# Fitting a minibinder to an FkbM family methyltransferase

This site asks a small protein to solve two chemical problems at once. It must cover a long, largely hydrophobic stretch of helices, then meet a neighbouring strand studded with arginine and lysine. The target is an FkbM family methyltransferase from an Actinomycetes bacterium, and the binder has 72 residues, forming two helices with loose ends. All structures and binding outcomes here are computed, and none has been measured experimentally.

Target sequence: MSGRVAGALQSFARAGVARPVRGAIDKALGGRLRKVRVVSGVARGARMELDLQSEKAYWLGHYEPAVQELIRAHVRPGELVYDVGGHRGFFSLCAARRGASVVVFEASPENAARIQRNIDLNRFPVTLVEAAVWDSDQGVSIVEGESSSEWRVVEGGTLPTVTLDDVAGDGPFPSFIKIDVEGAELRVLAGARRVIERQRPVIVCEAHSDEAVGAIKELLAGYVVSSVGHPWRLVAIPSVAE

Starting binder: MDEKKFTKEELNAVKQYRYFNHRLDVLYGQVQELVDAGDFDEALKVFNEFMATFKIVAKLLLEIAEMVLDHD

Folding the sequences together gives this model.
């Protein structure tokens, strides 16, 4: 064994998770938006506009399979689903493929535009609400924190907000709610008290911290709350009356 | 919705991709263990299997990428 070969093996082993080899695949795929059909999973057959390089899990159809299976198990034809923090609309399309009507909420204009495009590529009953979901309709501001990936939400701004209670009004109410917002989970739930009381929806919530997990469990005391796949991915099922 | 169904061959390509992609991770871990143990002769054998598997994964992923493109 030459010392050059041994040195190369050491360098390869220290790069971690085969990253250099996978980078070559990413380069070959390219980094622009393309229209695709999702090839597997609950959203199989749905059309999306996706980046083939950075959004592989979406077009391969294996993005967060535990959440997809919760949708398969708990969403029925004719039901209403709220998708809070819809990002690219993938889980909205999963729910729609199950026969649900969907209201998807997204505060980011860039993400909202992506969701609307993906809605337009299909014929499902999916409606976008471009607003932050909060515990009031008084407006908020999103300010860039120490990095562009850390957004701080402050009250009193011009970014529109809604509560899920106000959106639902006197009904129909959602039977399934997916919540994936950075740091606003408790505000979303606080603004959904009437929806939760009247409909007792299944709630899937990304908590984003251990502290948030504890607080969500306290707020949803009438639920059995467990995790799926990741300690911060919470599934809340309504408990039998106590 | 327009029903363009994937063929059995196309769905099998996704299944094969998932299998071989997982196998890449296993082989990488084995190279790391053997390098850490100083067994460079065996590490080279496993690395060669890794590279052969990578070629399969790259081919499958690029084929799947082409098959999912919506050309209409």
């Amino acid at each position: 064994m030459s010392g050059r070969v041994a040195g190369a093996l050491q360098s390869f082993a220290r790069a971690g998770v085969a990253r250099p080899v996978r980078g070559a695949i990413d380069k070959a795929l390219g980094g622009r938006l393309r229209k695709v059909r999702v090839v597997s999973g609950v959203a199989r057959g749905a059309r999306m506009e996706l980046d083939l390089q950075s959004e592989k899990a979406y077009w391969l159809g294996h993005y967060e399979p535990a959440v997809q299976e919760l949708i398969r198990a708990h969403v029925r034809p004719g039901e209403l689903v709220y998708d809070v923090g819809g990002h690219r609309g993938f889980f909205s399309l999963c729910a729609a493929r199950r026969g649900a009507s969907v209201v998807v909420f997204e505060a980011s204009p860039e993400n909202a535009a992506r969701i609307q495009r993906n809605i337009d590529l299909n014929r499902f009953p999916v409606t976008l609400v471009e607003a932050a979901v909060w515990d009031s309709d008084q407006g908020v501001s999103i300010v860039e924190g120490e990095s562009s990936s850390e957004w701080r939400v402050v009250e009193g701004g011009t970014l529109p907000t809604v509560t899920l209670d106000d959106v639902a009004g006197d009904g129909p109410f959602p039977s399934f709610i997916k919540i994936d917002v950075e740091g606003a989970e408790l505000r979303v739930l606080a603004g959904a008290r009437r929806v939760i009381e009247r409909q007792r929806p299944v709630i899937v919530c990304e908590a984003h911290s251990d502290e948030a997990v504890g607080a969500i469990k306290e707020l949803l005391a009438g639920y059995v709350v467990s995790s799926v796949g990741h300690p911060w991915r919470l599934v809340a099922i309504p408990s039998v009356a106590e | 919705m327009d029903e363009k169904k994937f063929t059995k061959e196309e769905l099998n390509a996704v299944k094969q991709y998932r299998y071989f992609n997982h196998r890449l991770d296993v082989l990488y871990g084995q190279v790391q263990e053997l390098v850490d143990a100083g067994d460079f002769d065996e590490a080279l054998k496993v690395f060669n299997e890794f590279m052969a598997t990578f070629k399969i994964v790259a081919k499958l992923l690029l084929e799947i990428a082409e098959m999912v493109l919506d050309h209409d």

Each mutant is built on the current lead, initially the starting binder, and compared with it. Changes always refer to the binder.

## Mutant 1: D25V and Y28F

In the first helix, Asp25 forms a salt bridge with target Arg22. Tyr28 lies against target Phe12, Ala13 and Gly16 to Ala18, hydrogen-bonding to the backbone there. Is this mutant a predicted improvement over the current lead?

Prediction: No, it is on par, and the lead stays. Val25 has no lasting contact, while Phe28 keeps most of the ring's packing without the hydrogen bonds. These polar links may gain little over bonding to water.

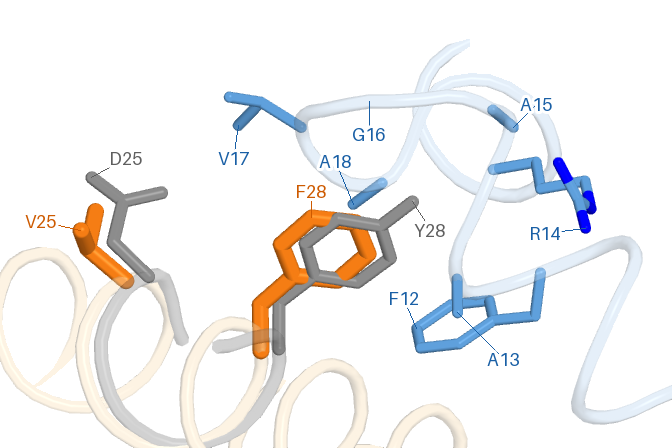
Y28F and D25V beside target Phe12 to Ala18, with old side chains gray, new ones orange and target residues blue. Throughout, dashed lines are the polar contacts of just the one model drawn; a bond that most other predictions lack is treated as absent in the text.

## Mutant 2: E10D and H71E

Neither Glu10 in the first helix nor His71 in the tail holds a steady target contact. Do these changes push predicted affinity up or down?

Prediction: Up, and both are carried forward. Asp10 stays uninvolved, but Glu71 forms a salt bridge with target Arg34 and a hydrogen bond to the Lys35 backbone. An acid beside this basic strand is the likelier explanation, though neither change is tested alone.

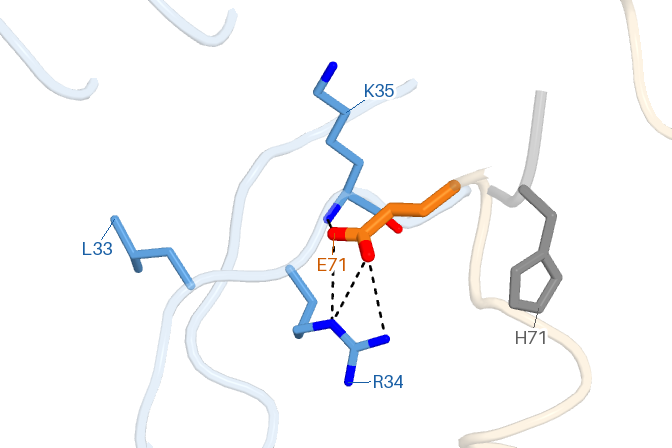
H71E beside target Leu33, Arg34 and Lys35.

## Mutant 3: D41V and A65L

In the second helix, Asp41 grazes target Met1 and Ala65 rests against target Trp59. Is modelled binding tightened or loosened?

Prediction: Loosened considerably, so the lead stays. Val41 meets target Met1, and Leu65 reaches Leu29 as well as Trp59. However, binder Ala58 loses target Ile25, and binder Leu61 loses target Lys56 and Leu60. The larger residue at 65 may prop the helix away.

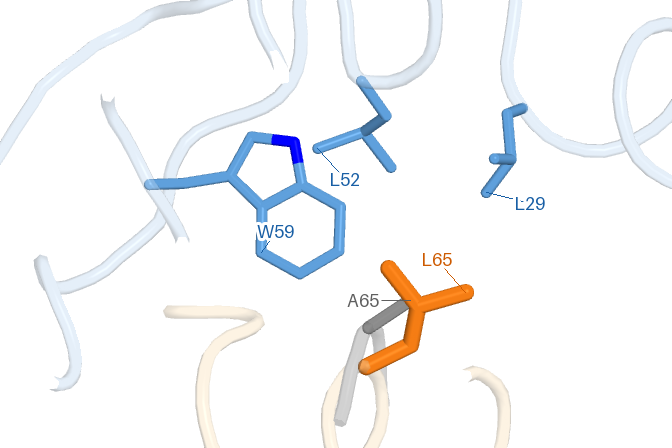
A65L among target Leu29, Leu52 and Trp59.

## Mutant 4: F40W and L44V

Early in the second helix, Phe40 covers target Met1, Ala6, Leu9 and Gln10, while Leu44 touches Met1 and Val5. Does this mutant improve on the lead in the model?

Prediction: No, it is about level and is set aside. Trp40 covers the same residues, while Val44 only brushes target Val5 and Leu9. A broad ring may suffice to hold this end.

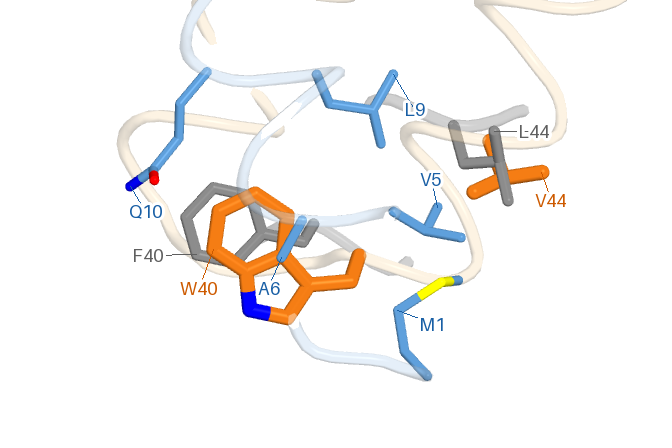
F40W and L44V beside target Met1, Val5, Ala6, Leu9 and Gln10.

## Mutant 5: D2G and F47M

Asp2, near the binder's N-terminus, skims target Arg37. Phe47, in the second helix, meets target Leu9 and Phe12. Which way does expected affinity move?

Prediction: Neither way, it seems, so the lead stands. Gly2 gives up a marginal contact, and Met47 keeps both partners. Flexible, nonpolar methionine can apparently stand in for the ring.

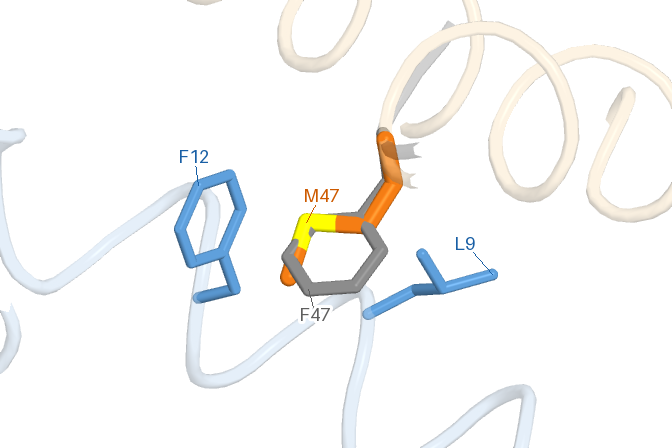
F47M against target Leu9 and Phe12.

## Mutant 6: F47A and L62M

Phe47 sits against target Leu9 and Phe12, and Leu62, farther along the same helix, against Ala28 and Leu29. Is predicted binding tighter or looser?

Prediction: Seemingly neither, and the lead is kept. Met62 retains its partners, Ala47 only grazes target Leu9, and binder Arg18 loses its hydrogen bond to target Ser40. Removing the ring at 47 appears to cost little.

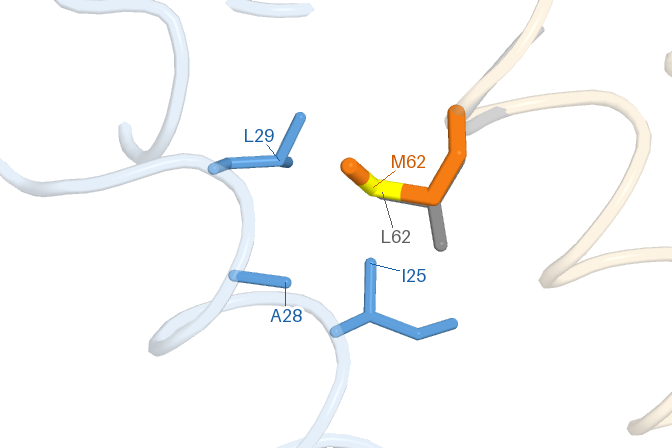
L62M beside target Ile25, Ala28 and Leu29.

## Mutant 7: F47Y and V68A

Phe47 contacts target Leu9 and Phe12. Val68, closing the second helix, nestles among target Val36, Val39 and Trp59 and bonds to Arg37 backbone to backbone. Is this a computed improvement?

Prediction: No, it matches the lead, which stays. Tyr47 keeps the same contacts. Ala68 retains target Val36 and the backbone bond, while binder Ile64 picks up target Val39, perhaps compensating for the smaller side chain.

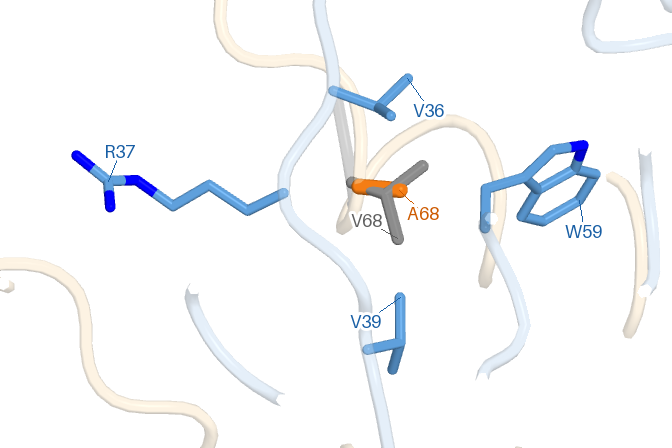
V68A among target Val36, Arg37, Val39 and Trp59.

## Mutant 8: Y17W and I64L

Tyr17 in the first helix and Ile64 in the second both touch target Leu60, and Ile64 also meets Trp59. Does predicted affinity rise or fall?

Prediction: It falls, and the mutant is dropped. Both new residues reach target Leu60, but Leu64 misses Trp59, and binder Glu71 loses its hydrogen bond to target Lys35. Isoleucine's branching may fit better here, although the bulkier Trp17 could also be responsible.

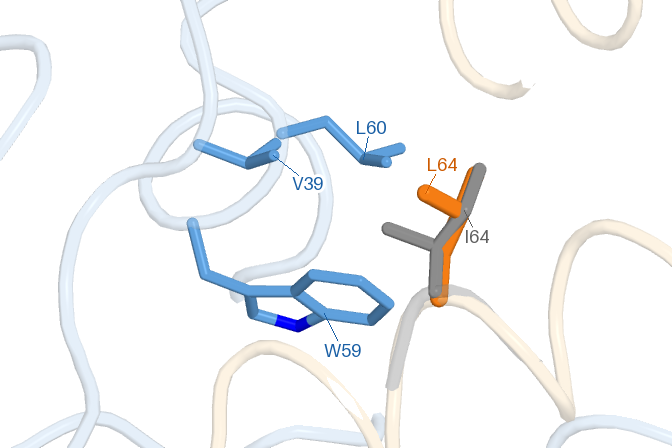
I64L near target Val39, Trp59 and Leu60.

## Mutant 9: R18T and V35F

In the first helix, Arg18 hydrogen-bonds to target Ser40 and His62, also lying against the latter. Val35 fits against target Leu9, Gln10 and Ala13. Is modelled binding tightened or loosened?

Prediction: Loosened, so the lead remains. Thr18 keeps only a hydrogen bond to target His62. Phe35 trades target Ala13 for Ala6, and binder Phe40 loses target Gln10. Shorter reach at 18 or crowding at 35 could explain the decline.

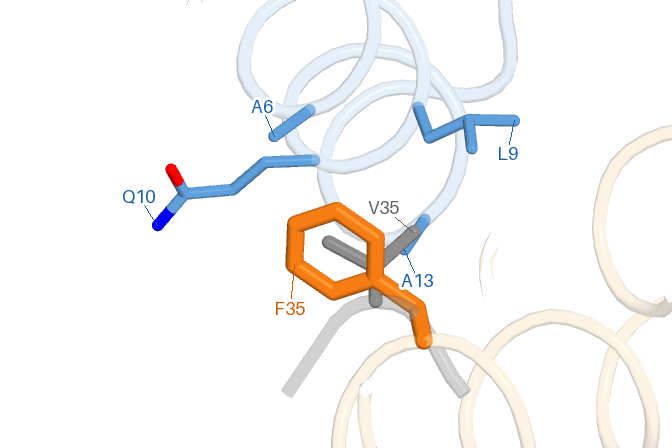
V35F beside target Ala6, Leu9, Gln10 and Ala13.

## Mutant 10: M1N and D70G

The binder's Met1 has no steady contact. Asp70, in the tail, pairs with the backbone of target Lys35, touches Val36 and forms salt bridges with Arg37 and Arg47. Does the model favor this mutant over the lead?

Prediction: No, it is a step backward and is discarded. Neither new residue engages the target, and binder Glu71 loses its polar links, despite a new salt bridge from binder Asp72 to target Arg47. Glycine removes a charge and adds flexibility, probably unsettling the tail.

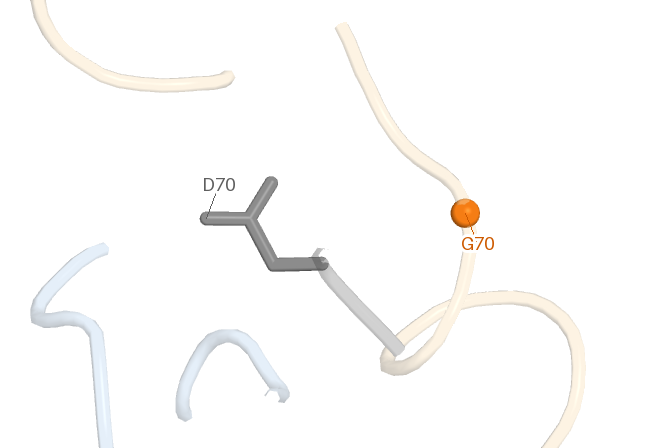
D70G with the old binder laid onto the new pose and no target residue close enough to draw.

## Mutant 11: L11Q and R18Y

In the first helix, Leu11 touches target Arg44, while Arg18 hydrogen-bonds to target Ser40 and His62. Is expected affinity pushed up or down?

Prediction: Up, making this the current lead. Gln11 contacts target Ser40 and Arg44, Tyr18 lies against target Leu60 and His62, and binder Val14 now reaches Leu60 too. Glutamine plausibly suits its polar neighbours while the ring extends the hydrophobic cover, but their contributions cannot be separated.

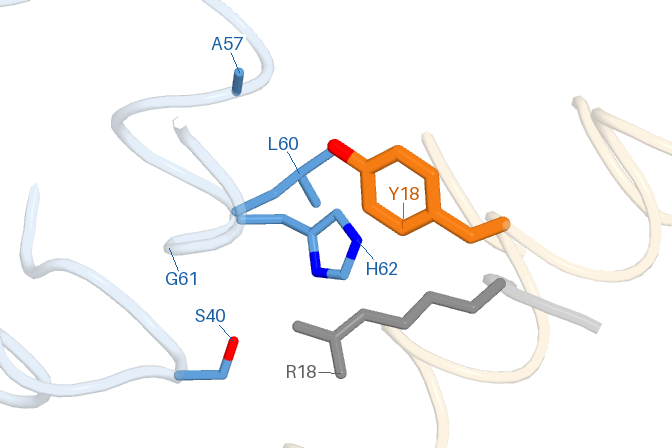
R18Y near target Ser40, Leu60 and His62.

## Mutant 12: V35T and A65V

Val35 contacts target Leu9, Gln10 and Ala13, and Ala65 faces target Trp59. Does predicted binding tighten or loosen?

Prediction: It loosens, and the lead holds. The more polar Thr35 keeps only target Leu9. Val65 still meets Trp59, but binder Leu61 loses target Leu60, and binder Leu62 loses target Ala28 and Leu29. As with A65L, added bulk may be displacing the helix.

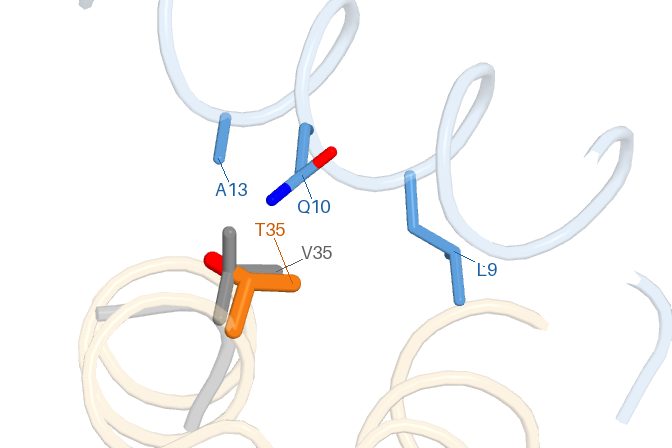
V35T beside target Leu9, Gln10 and Ala13.

## Mutant 13: Q32A and L62F

Gln32, in the first helix, touches target Ala13 and hydrogen-bonds to its backbone. Leu62 meets target Ala28 and Leu29. Is this a predicted improvement?

Prediction: No, it is on par, leaving the lead unchanged. Ala32 scarcely reaches target Ala13. Phe62 adds target Ile25 just as binder Leu61 loses it, so the ring may merely redistribute the packing.

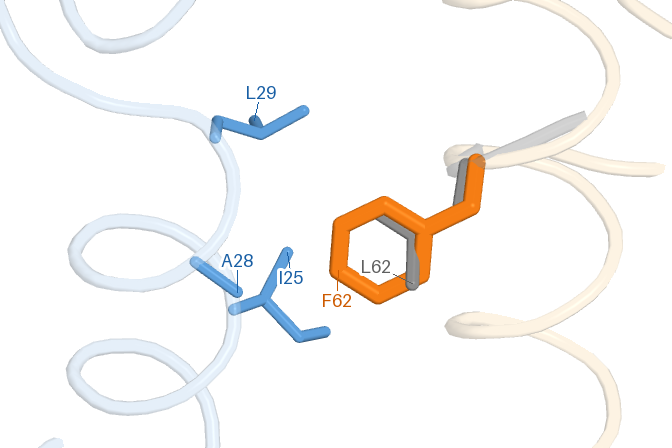
L62F against target Ile25, Ala28 and Leu29.

## Mutant 14: V14I and F40I

Val14, in the first helix, touches target Val39 and Leu60. Phe40 spans target Met1, Ala6, Leu9 and Gln10. Does computed affinity go up or down?

Prediction: Sharply down, so the lead stays. Ile14 keeps only target Val39, Ile40 keeps only Ala6, and binder Gln11 loses target Ser40 and Arg44. Since tryptophan is tolerated at 40, that position may need a broad ring, though crowding at 14 could contribute.

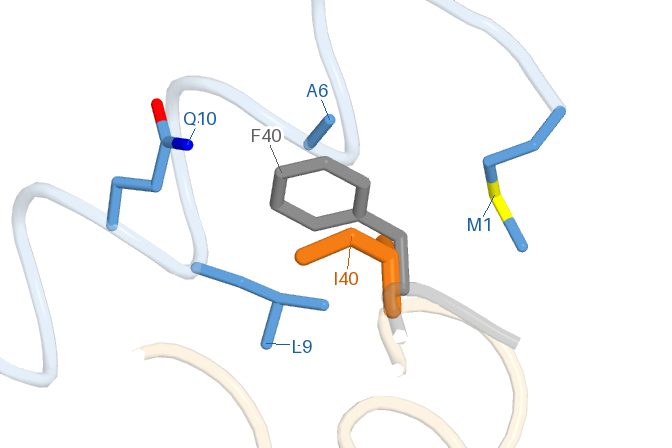
F40I beside target Met1, Ala6, Leu9 and Gln10.

## Mutant 15: L61Y and V68F

Leu61, in the second helix, sits among target Ile25, Lys56, Trp59 and Leu60. Val68 lies among target Val36, Val39 and Trp59. Is modelled binding tightened or loosened?

Prediction: Greatly loosened, and the mutant is dropped. The model cannot place this binder reliably, so its contacts offer no explanation. Both positions are enclosed, and one or both rings may simply not fit.

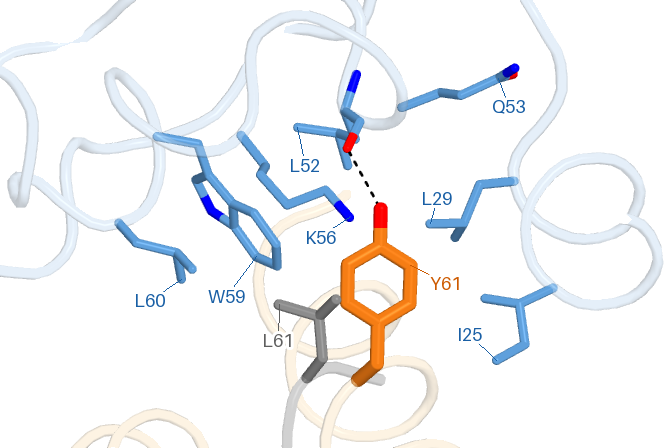
L61Y with target residues including Ile25, Lys56, Trp59 and Leu60.

## Mutant 16: Y18D and F54K

Tyr18 rests on target Leu60 and His62, while Phe54, midway along the second helix, covers target Val21 and Ile25. Is this mutant expected to beat the lead?

Prediction: No, it falls far behind and is discarded. Asp18 only hydrogen-bonds to target His62. Lys54 touches target Val21 and bonds to the Pro20 backbone, but loses Ile25. These bonds probably cannot repay the cost of exchanging rings for charges beside hydrophobic surfaces.

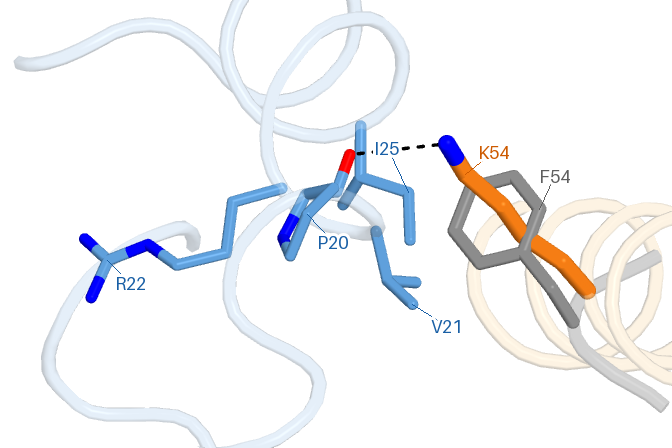
F54K near target Pro20, Val21, Arg22 and Ile25.

## Mutant 17: Q32R and L62M

Gln32 hydrogen-bonds to the backbone of target Ala13, and Leu62 contacts target Ala28 and Leu29. Does predicted affinity climb or drop?

Prediction: Apparently neither, so the lead stands. Arg32 touches target Ala13 without the hydrogen bond, and Met62 keeps its partners. Both positions again look permissive.

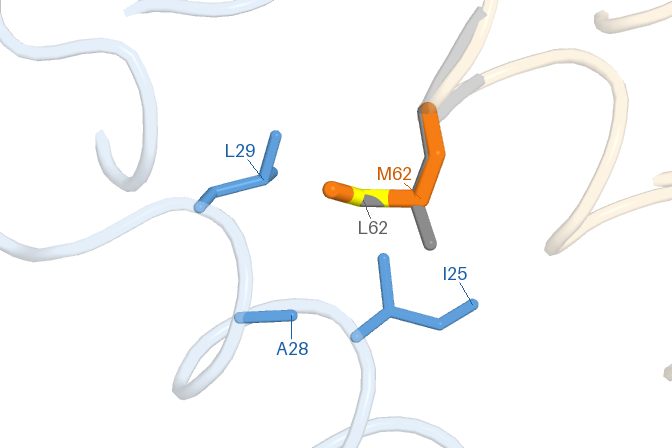
L62M next to target Ile25, Ala28 and Leu29.

## Mutant 18: E3D and A65E

Glu3, in the N-terminal loop, forms a salt bridge with target Arg97, and Ala65 sits against target Trp59. Is computed binding tighter or looser?

Prediction: Looser, and the lead is retained. Asp3 pairs with target Arg44 as well as Arg97. Glu65 contacts target Leu29, Leu52 and Trp59 and hydrogen-bonds to the Gly30 backbone. Despite these additions, a larger, charged side chain in this hydrophobic recess is the likely cost.

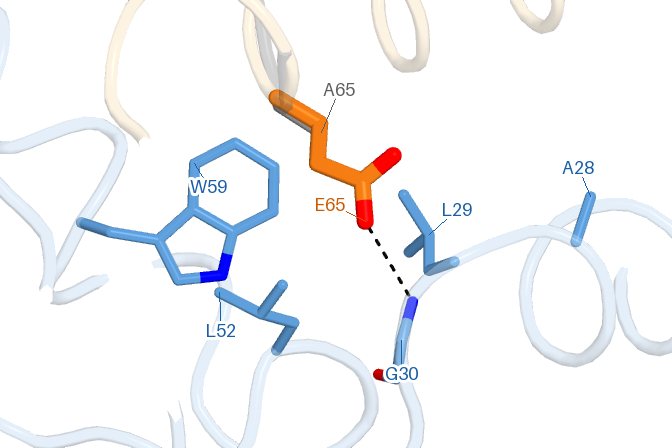
A65E among target Leu29, Gly30, Leu52 and Trp59.

## What the target wants

The best design is mutant 11, carrying E10D, L11Q, R18Y and H71E. It is predicted to bind far better than the start, with a confidently modelled interface.

Final binder: MDEKKFTKEDQNAVKQYYYFNHRLDVLYGQVQELVDAGDFDEALKVFNEFMATFKIVAKLLLEIAEMVLDED

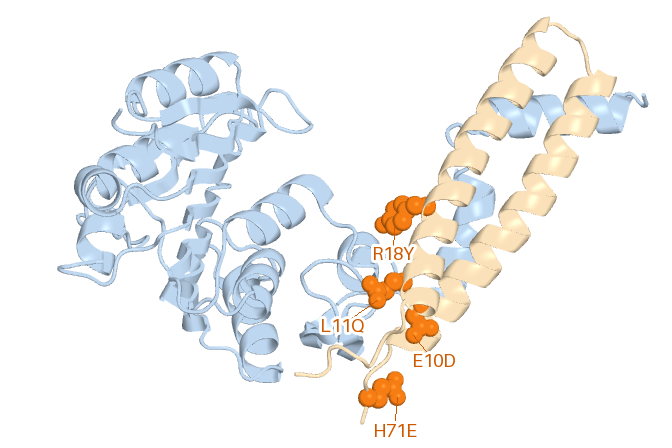
The final complex, with the target pale blue, the binder pale orange and side chains that differ from the start as orange spheres.

Because the changes come in pairs, preferences at single positions remain inferences. Along the target's N-terminal helices, the predictions favor a compact hydrophobic residue at binder position 35 and aromatic rings at 40 and 54. Around target Trp59 and Leu60, they favor binder Val14, Tyr17, Tyr18, Leu61, Ile64 and Ala65, with valine or alanine at 68. At the polar margins, they favor binder Gln11 beside target Ser40 and Arg44, and acidic residues at 70 and 71 facing the basic strand.

Binder positions 25, 28, 32, 44, 47 and 62 tolerate the substitutions tried. The predictions argue against enlarging Ala65, placing rings at both 61 and 68, putting charges against the hydrophobic surface, or replacing Asp70 with glycine. A new contact appears useful only when the side chain fits and its neighbours stay seated.